The target was the alkaline phosphatase synthesis transcriptional regulatory protein PhoP from Planctomycetaceae.

Target sequence: MNEIHRNRILLVDDDEQVLEPLQIALTNRGYEVLVARDGEQALISSERDDPDLIVLDVVMPKRSGFLVLDRIRKSKFRSPKIIIVTASCEQRYREFAESRGIDDFITKPYDFDLLLTRIDELMSKEHAAH

Starting minibinder sequence: SEKDLYNEKLAELMSIDYIKNQNPNITEEELEKINDEFIKEVEGYPEAKTERGKAMLKGLKEALKKMATLPADQLPKEIEKFQKEFGQ

Predicted complex (target, then binder):
């Protein structure tokens, strides 16, 4: 049984003050929300749980999400939508992320409603195929 | 594949660039630990055992060592050197 698509979202961030309100808001919108608090958890969950969209925060003190992005893109026959969230607006990081096929790049601080709108838009493209 | 190996090495160099720019107080010792873990993982790949893979791994080690000591604004130039030597 595959109704139209799976509505599964993986949030990757080590900051609980970011994770908790996002998780609540996305759950209230009807998404199935998974959480990873570091890059290794993100890789395990991306393989095991097969999310439709990943929100990947690359502002982690001990490991950049760029390596995580590259490994996610390399390892799957299905390709999740990926939104990169970062504190840095440097063009070289945007260009690198774009070269790995991301779907959006959002700099912190960001409008919470903007992020939710972008998620709905990307997940809606998954819905439009019927 | 050797292209996938190159892409992963490039992603690690970008990661070190990002880490240094976002954490200006990170020590060379902390960066060396990160680099050593990555190098240990990559050395185990079959693609790293070819002549081209060995050369790329040597180049990666040299780039990572330099980047651990260089000021953050010089890191893009070191990454560019790696790309010119080992990219297509």
């Amino acid at each position: 049984m595959n109704e139209i698509h799976r509505n599964r979202i993986l949030l990757v961030d080590d900051d609980e003050q970011v994770l908790e309100p996002l998780q609540i808001a996305l759950t209230n919108r009807g998404y199935e929300v998974l959480v990873a608090r570091d890059g290794e958890q993100a890789l395990i969950s991306s393989e095991r749980d097969d999310p439709d969209l990943i929100v990947l925060d690359v502002v982690m003190p001990k490991r950049s999400g760029f390596l995580v992005l590259d490994r996610i893109r390399k390892s799957k026959f299905r390709s999740p939508k990926i939104i990169i969230v970062t504190a840095s607006c440097e063009q070289r990081y945007r260009e690198f992320a774009e070269s790995r096929g991301i779907d959006d790049f959002i700099t912190k601080p960001y409008d919470f409603d903007l992020l939710l709108t972008r998620i709905d838009e990307l997940m809606s493209k998954e819905h439009a195929a019927h | 594949s050797e292209k996938d190996l190159y892409n992963e090495k490039l992603a690690e160099l970008m990661s070190i660039d990002y880490i240094k720019n976002q954490n200006p107080n990170i020590t060379e010792e902390e960066l060396e630990k990160i680099n050593d873990e990555f190098i240990k993982e990559v050395e185990g790949y079959p693609e790293a055992k070819t002549e081209r893979g060995k050369a790329m791994l040597k180049g990666l080690k040299e780039a990572l060592k330099k980047m651990a000591t260089l000021p953050a604004d010089q890191l893009p130039k070191e990454i560019e050197k790696f790309q010119k030597e080992f990219g297509q």

All structures and binding effects described here are computational predictions, not measurements.

The substitution N23->W greatly weakened predicted binding to the target. N23 lay in a binder loop and made no stable contact with the target, and with tryptophan there the complex could not be modelled reliably. Lost contacts therefore did not explain the result, although a bulky ring may have disturbed the loop. The starting design remained the reference, the best design so far, against which each variant was compared.

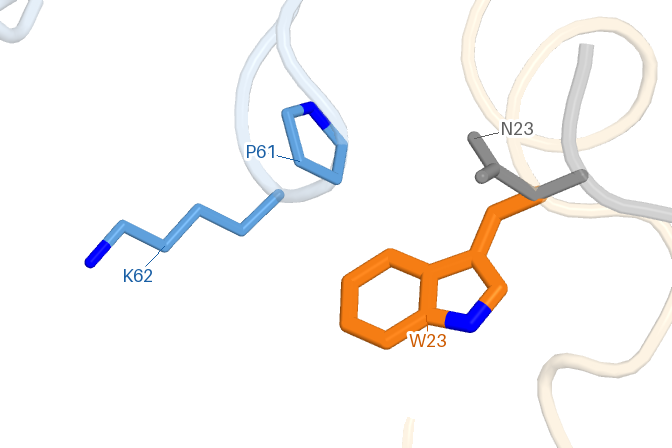
N23->W, overlaid on the reference pose near target P61 and K62, with the old side chain in gray, the new one in orange and target residues in blue. Only one of the repeated predictions is pictured each time, with dashes for its possible hydrogen bonds; a bond that most other predictions lack is treated as absent in the text.

Y18->R rendered the binder far less potent at binding the target in the prediction. In binder helix 1, Y18 had rested against target V58, V59, F66 and Y93 and formed a hydrogen bond with T86. The arginine variant had no dependable binding mode. A flexible, charged side chain was probably a poor replacement for an aromatic ring in this largely nonpolar site, and Y18 was retained.

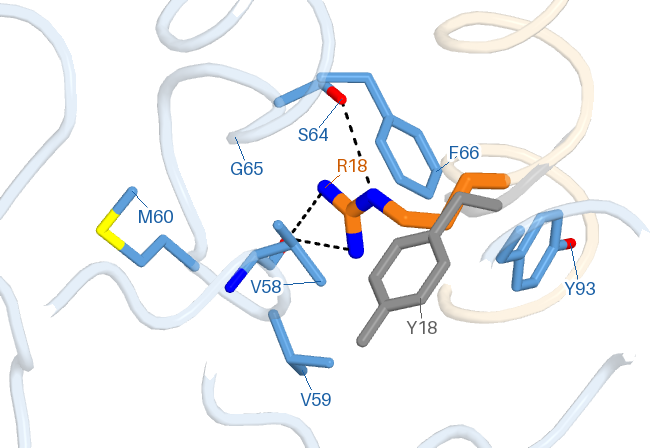
Y18->R, shown with target V58, V59, F66 and Y93.

The next variant carried I19->V, and its predicted affinity roughly matched that of the reference. Neither isoleucine nor valine at this helix 1 position engaged the target persistently, so removing one carbon probably cost little. The substitution was not carried forward.

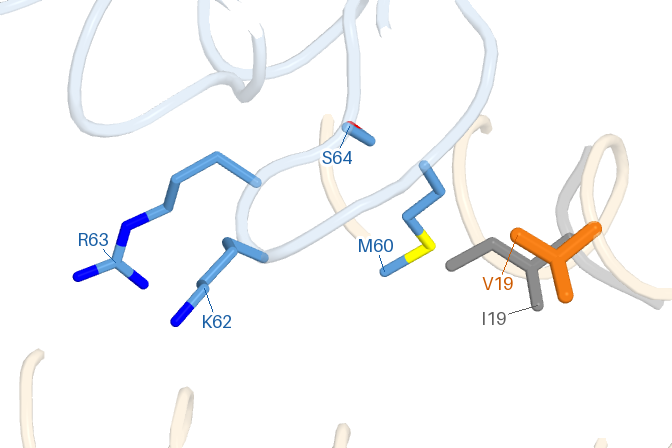
I19->V, shown with target M60, K62, R63 and S64.

In the F38->I variant, the modelled interaction with the target was essentially preserved. F38, in binder helix 2, had lain against target L67, whereas isoleucine made no lasting contact. Binder A11 also lost its contact with L67, while binder D4 gained a backbone hydrogen bond to target K74. These changes may have offset one another. The reference kept F38.

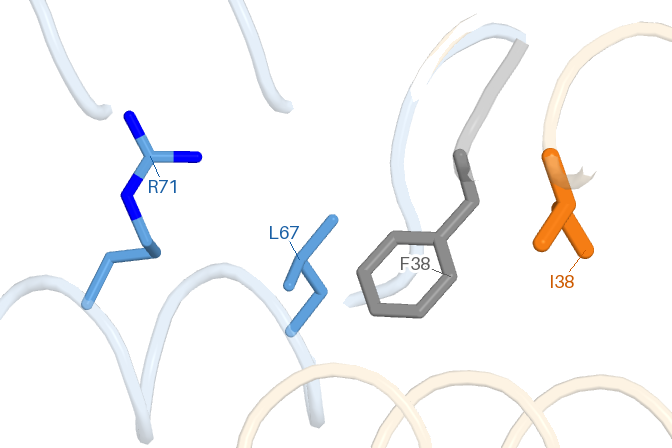
F38->I, shown with target L67 and R71.

With D4->N, the binder's predicted hold on the target was about the same. Both aspartate and asparagine, near the start of helix 1, leaned on target K74. The aspartate had formed no salt bridge there, which may explain why its charge was dispensable. The substitution was not adopted.

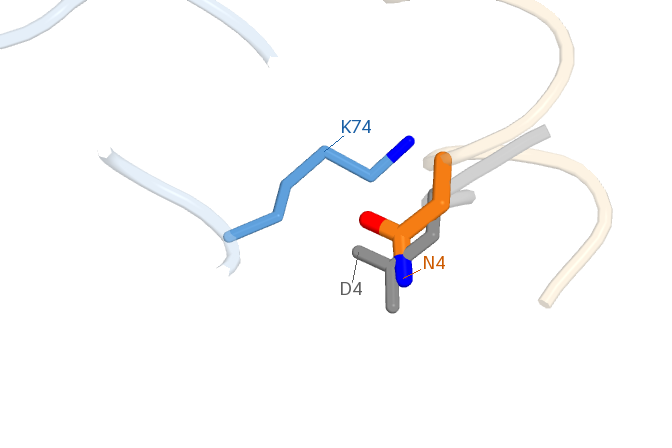
D4->N, shown with target K74.

The N7->D variant was set against the reference, and its computed binding was superior. In helix 1, N7 had made only a backbone hydrogen bond to target R100. D7 kept that bond, made side-chain contact with target K74 and R100, and formed a salt bridge with K74. A carboxylate near two basic residues plausibly outweighed the accompanying losses, which were the salt bridge from binder E8 to K74 and the hydrogen bond from binder N21 to target Y93. This variant became the reference.

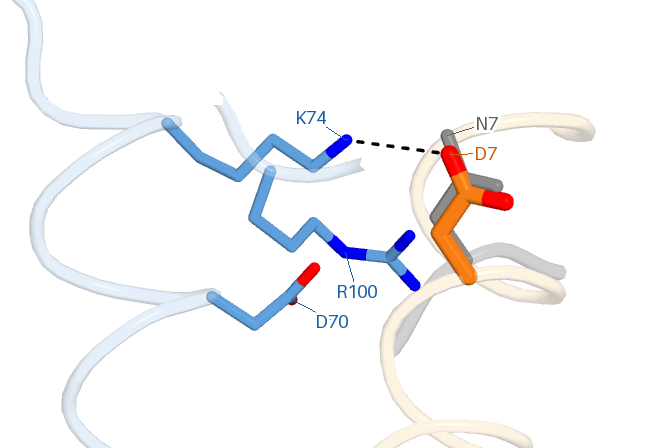
N7->D, shown with target D70, K74 and R100.

K40->E strengthened predicted binding to the target. Neither residue at this helix 2 position made a sustained contact with the target, so direct contacts did not account for the gain. The charge reversal may have made the binder more complementary to the basic residues around the site, or stabilized the binder itself. E40 joined D7 in the reference.

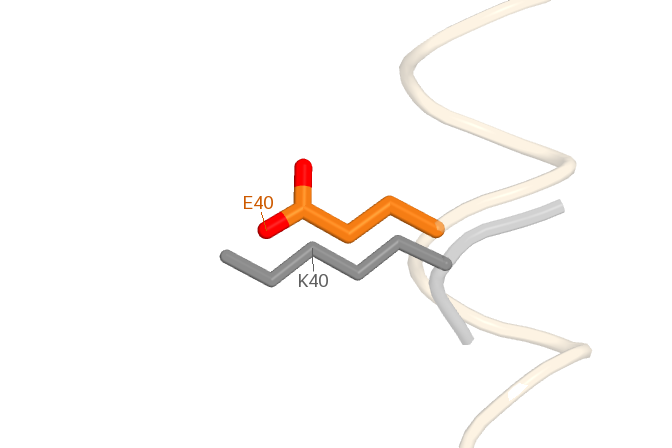
K40->E, with no target residue close enough to be drawn.

F38->L was predicted to render the binder less potent at binding the target. Leucine only grazed target L67, against which the phenylalanine ring had rested. Reduced packing was not a sufficient explanation, because isoleucine had lost the same contact without a penalty in an earlier background. The cause remained unclear, and F38 was kept.

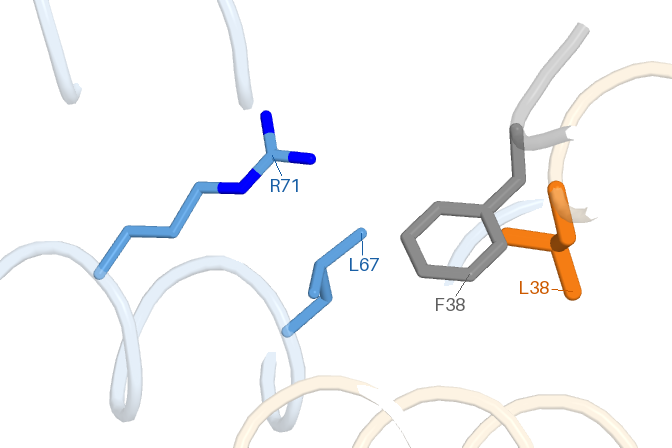
F38->L, shown with target L67 and R71.

A further variant combined D7->A, E8->N, D17->N and Y18->S, and its predicted affinity fell sharply relative to the reference. No reliable complex was obtained. In the reference, these helix 1 positions had supplied salt bridges from D7 to target K74 and R100, from E8 to R71 and from D17 to R92. Y18 had filled the site around target V58, F66 and Y93, with hydrogen bonds to T86 and the A87 backbone. Removing three negative charges and the ring probably loosened the helix along its length, but the individual effects could not be separated. None of the substitutions was kept.

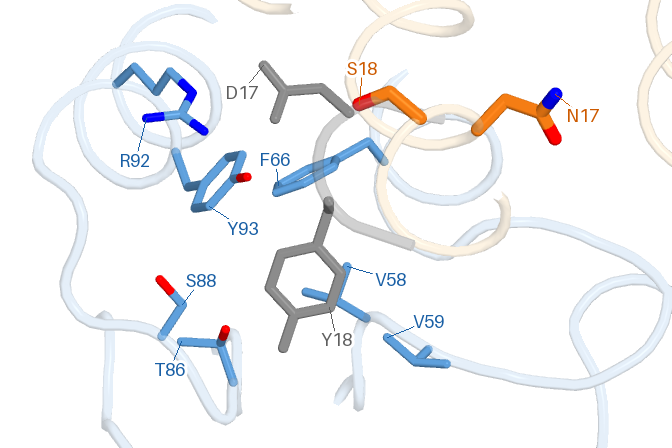
Y18->S and D17->N, overlaid on the reference pose with target V58, F66, T86, R92 and Y93.

In the variant carrying K3->Q, D4->P, K9->M and S15->D, all in helix 1, the modelled interaction with the target was strengthened. Positions 3 and 9 had no regular contact with the target before or after, and P4 lay against target K74 as D4 had. S15 had formed a hydrogen bond with target S64, whereas D15 nestled against S64 and F66 and hydrogen-bonded to the backbone of F66 and L67. Those two residues lie at the start of a target helix, where exposed backbone NH groups suit a carboxylate.

Elsewhere, binder E8 gained packing against target R71 but approached the like-charged D70, and binder D7 lost its salt bridge and packing with R100. The new backbone bonds offered a plausible reason for the gain, although this variant could not assign it to one substitution. All four entered the reference.

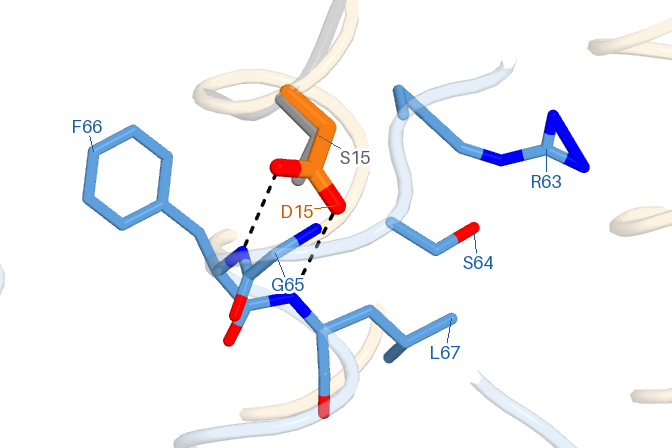
S15->D, shown with target S64, G65, F66 and L67.

With P4->A, I34->A, E37->Q and E41->R together, the binder's predicted hold on the target was much weaker. A4 preserved the contact with target K74, and helix 2 positions 34 and 37 stayed clear of the target. E41, also in helix 2, had formed a salt bridge with target R71, whereas R41 merely brushed L67 and R71. Binder E8 also lost its packing against R71. Placing a positive charge beside that arginine was a likely cause, but it was not tested alone, and the smaller residue at position 34 could have affected the binder's fold. The reference was unchanged.

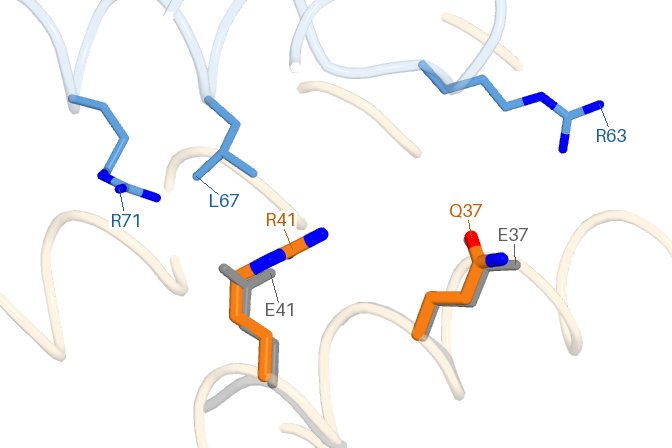
E41->R and E37->Q, shown with target R63, L67 and R71.

The variant with M14->E, D15->I, N21->H and F38->L was compared with the reference, and its computed binding was far inferior. It could not be placed on the target with confidence. M14 had been seated among target F66, R92, Y93 and F96, a largely aromatic setting likely to disfavor glutamate. Isoleucine lacked the carboxylate with which D15 bound the target backbone. N21 had only skimmed target R92 and Y93, and F38->L had already been unfavorable alone. Several substitutions could thus have contributed, and none was retained.

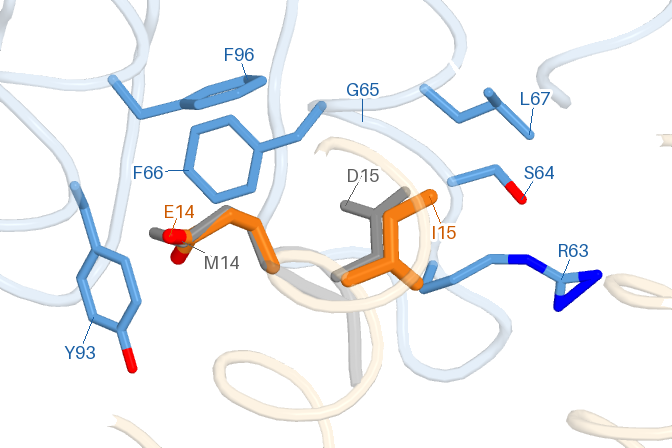
D15->I and M14->E, overlaid on the reference pose with target S64, F66, L67, Y93 and F96.

E12->K greatly weakened predicted binding to the target. E12, in helix 1, had made only marginal contact with target L67, but lysine brought a positive charge close to target R71. Binder P4 and D7 also lost their contacts with target K74, including the D7 salt bridge. Repulsion from R71 may have shifted the start of the helix away from the target. E12 stayed in the reference.

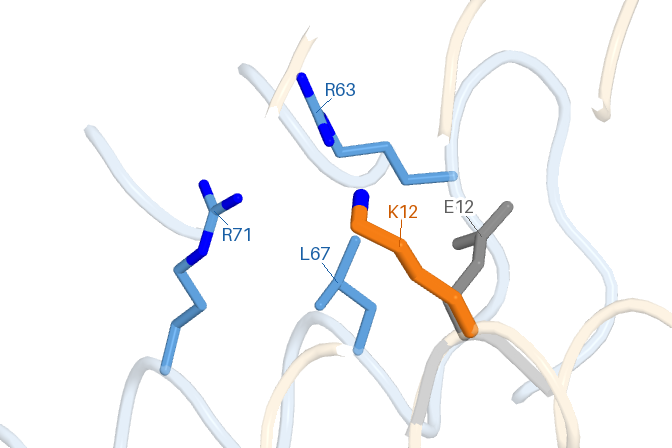
E12->K, shown with target R63, L67 and R71.

E12->W left the binder neither clearly more nor less potent at binding the target in the prediction. Tryptophan lay against target L67 more fully than glutamate had, with no net benefit. Since a large neutral residue was tolerated, the lysine penalty probably arose from the added positive charge more than from size or loss of the acid. The substitution was not adopted.

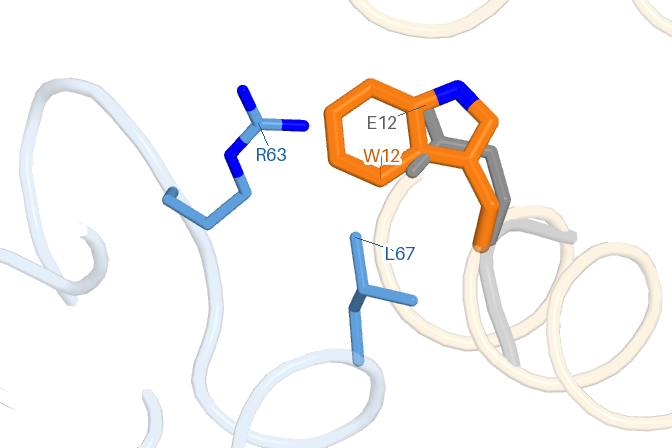
E12->W, shown with target R63 and L67.

Another variant carried D15->I alone, and its predicted affinity was greatly decreased relative to the reference. Isoleucine still touched target S64 and F66 but could not form the hydrogen bonds to the F66 and L67 backbone. Binder A11 exchanged its contact with L67 for one with F66, binder Y18 lost contact with F66, and binder P4 lost contact with K74. Nonpolar packing apparently could not replace the backbone bonds, so D15 was kept.

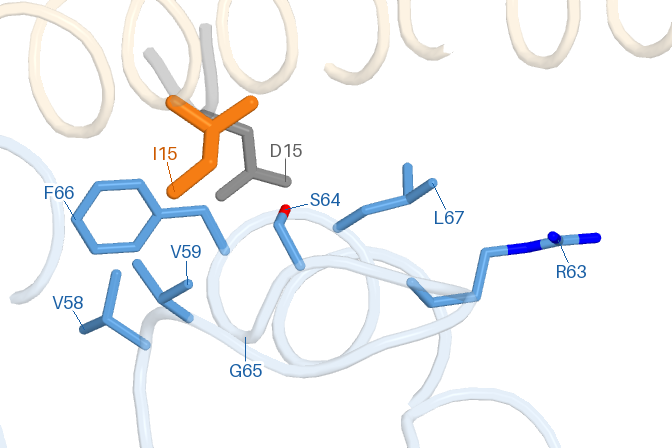
D15->I, shown with target S64, G65, F66 and L67.

When Y18->R was introduced into the current reference, the modelled interaction with the target was weakened. This time the complex held together. R18 lay against target V58, F66 and Y93 and formed backbone-mediated hydrogen bonds with V58 and Y93, while binder A11 gained contact with F66. However, the tyrosine's hydrogen bonds to target T86 and the A87 backbone were gone. The substitutions accumulated since the first test may have cushioned the loss, but tyrosine was favored in both backgrounds and was retained.

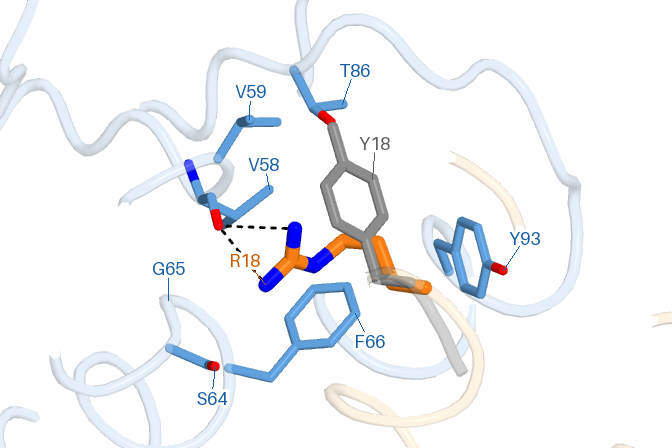
Y18->R, shown with target V58, F66, T86 and Y93.

With E8->N, A11->V, D17->M and Y18->W combined, the binder's predicted hold on the target was far weaker. No credible bound arrangement emerged. The substitutions removed the acids that had paired E8 with target R71 and D17 with target R92, the latter also hydrogen-bonded to Y93. Valine added bulk where A11 had fitted against target L67, D70 and F96, and tryptophan enlarged the ring at position 18 while removing its hydroxyl. Lost charge pairs and crowding were both plausible causes and could not be distinguished. The reference was kept.

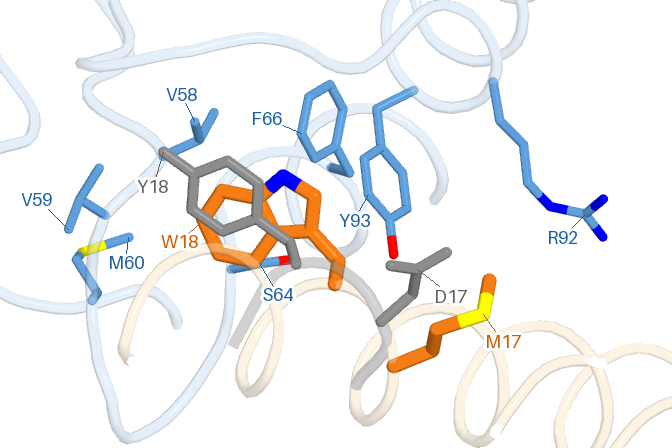
Y18->W and D17->M, shown with target V58, F66, R92 and Y93.

The D15->E variant was set against the reference, and its computed binding was inferior. Glutamate formed a salt bridge with target R63 and hydrogen bonds with the side chain and backbone of S64, but lost those to the F66 and L67 backbone. Contacts from binder M14 to target F66 and from binder Y45 to target R71 also disappeared. Together with the isoleucine result, this suggested that position 15 needed a carboxylate with the shorter reach of aspartate. The substitution was not carried forward.

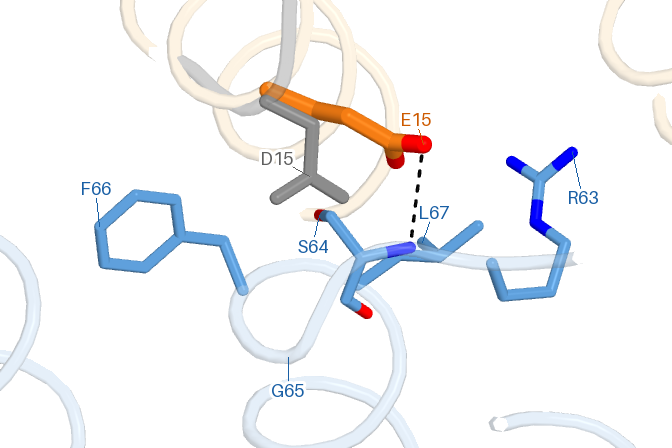
D15->E, shown with target R63, S64, F66 and L67.

The best design overall carried K3->Q, D4->P, N7->D, K9->M, S15->D and K40->E. It was predicted to bind far better than the starting design, and its interface was modelled with confidence.

Final sequence: SEQPLYDEMLAELMDIDYIKNQNPNITEEELEKINDEFIEEVEGYPEAKTERGKAMLKGLKEALKKMATLPADQLPKEIEKFQKEFGQ

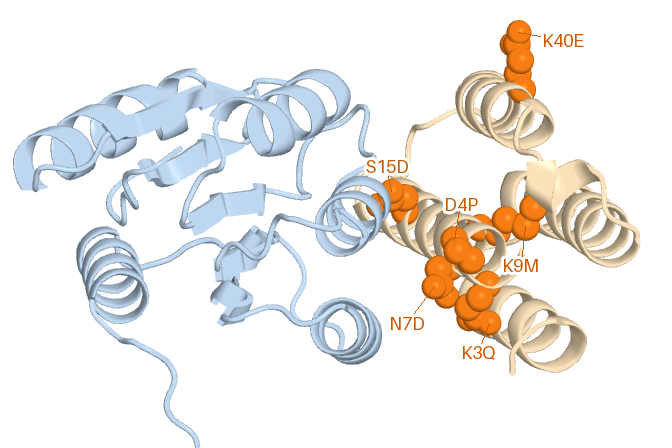
The whole final complex, with the target in pale blue, the binder in pale orange and side chains that differ from the start as orange spheres.

For this target, the predictions favored a binder helix with a nonpolar center flanked by acidic residues. Single substitutions supported tyrosine at binder position 18, packed against target V58, F66 and Y93 and hydrogen-bonded to T86 and the A87 backbone. They also supported aspartate at position 15, bound to the F66 and L67 backbone, and aspartate at position 7, paired with target K74. Binder L10, the small A11 and M14 covered the nonpolar surface around target F66, L67, Y93 and F96, while binder E8 and E41 paired with target R71 and binder D17 with target R92. These latter positions were changed only in combination or not at all, so their requirements were less certain.

Away from direct contact, glutamate was preferred to lysine at binder position 40. The predictions disfavored positive charge near target R71, as at binder position 12 and probably 41, along with arginine at 18, isoleucine or glutamate at 15, leucine at 38 and tryptophan in the loop at 23.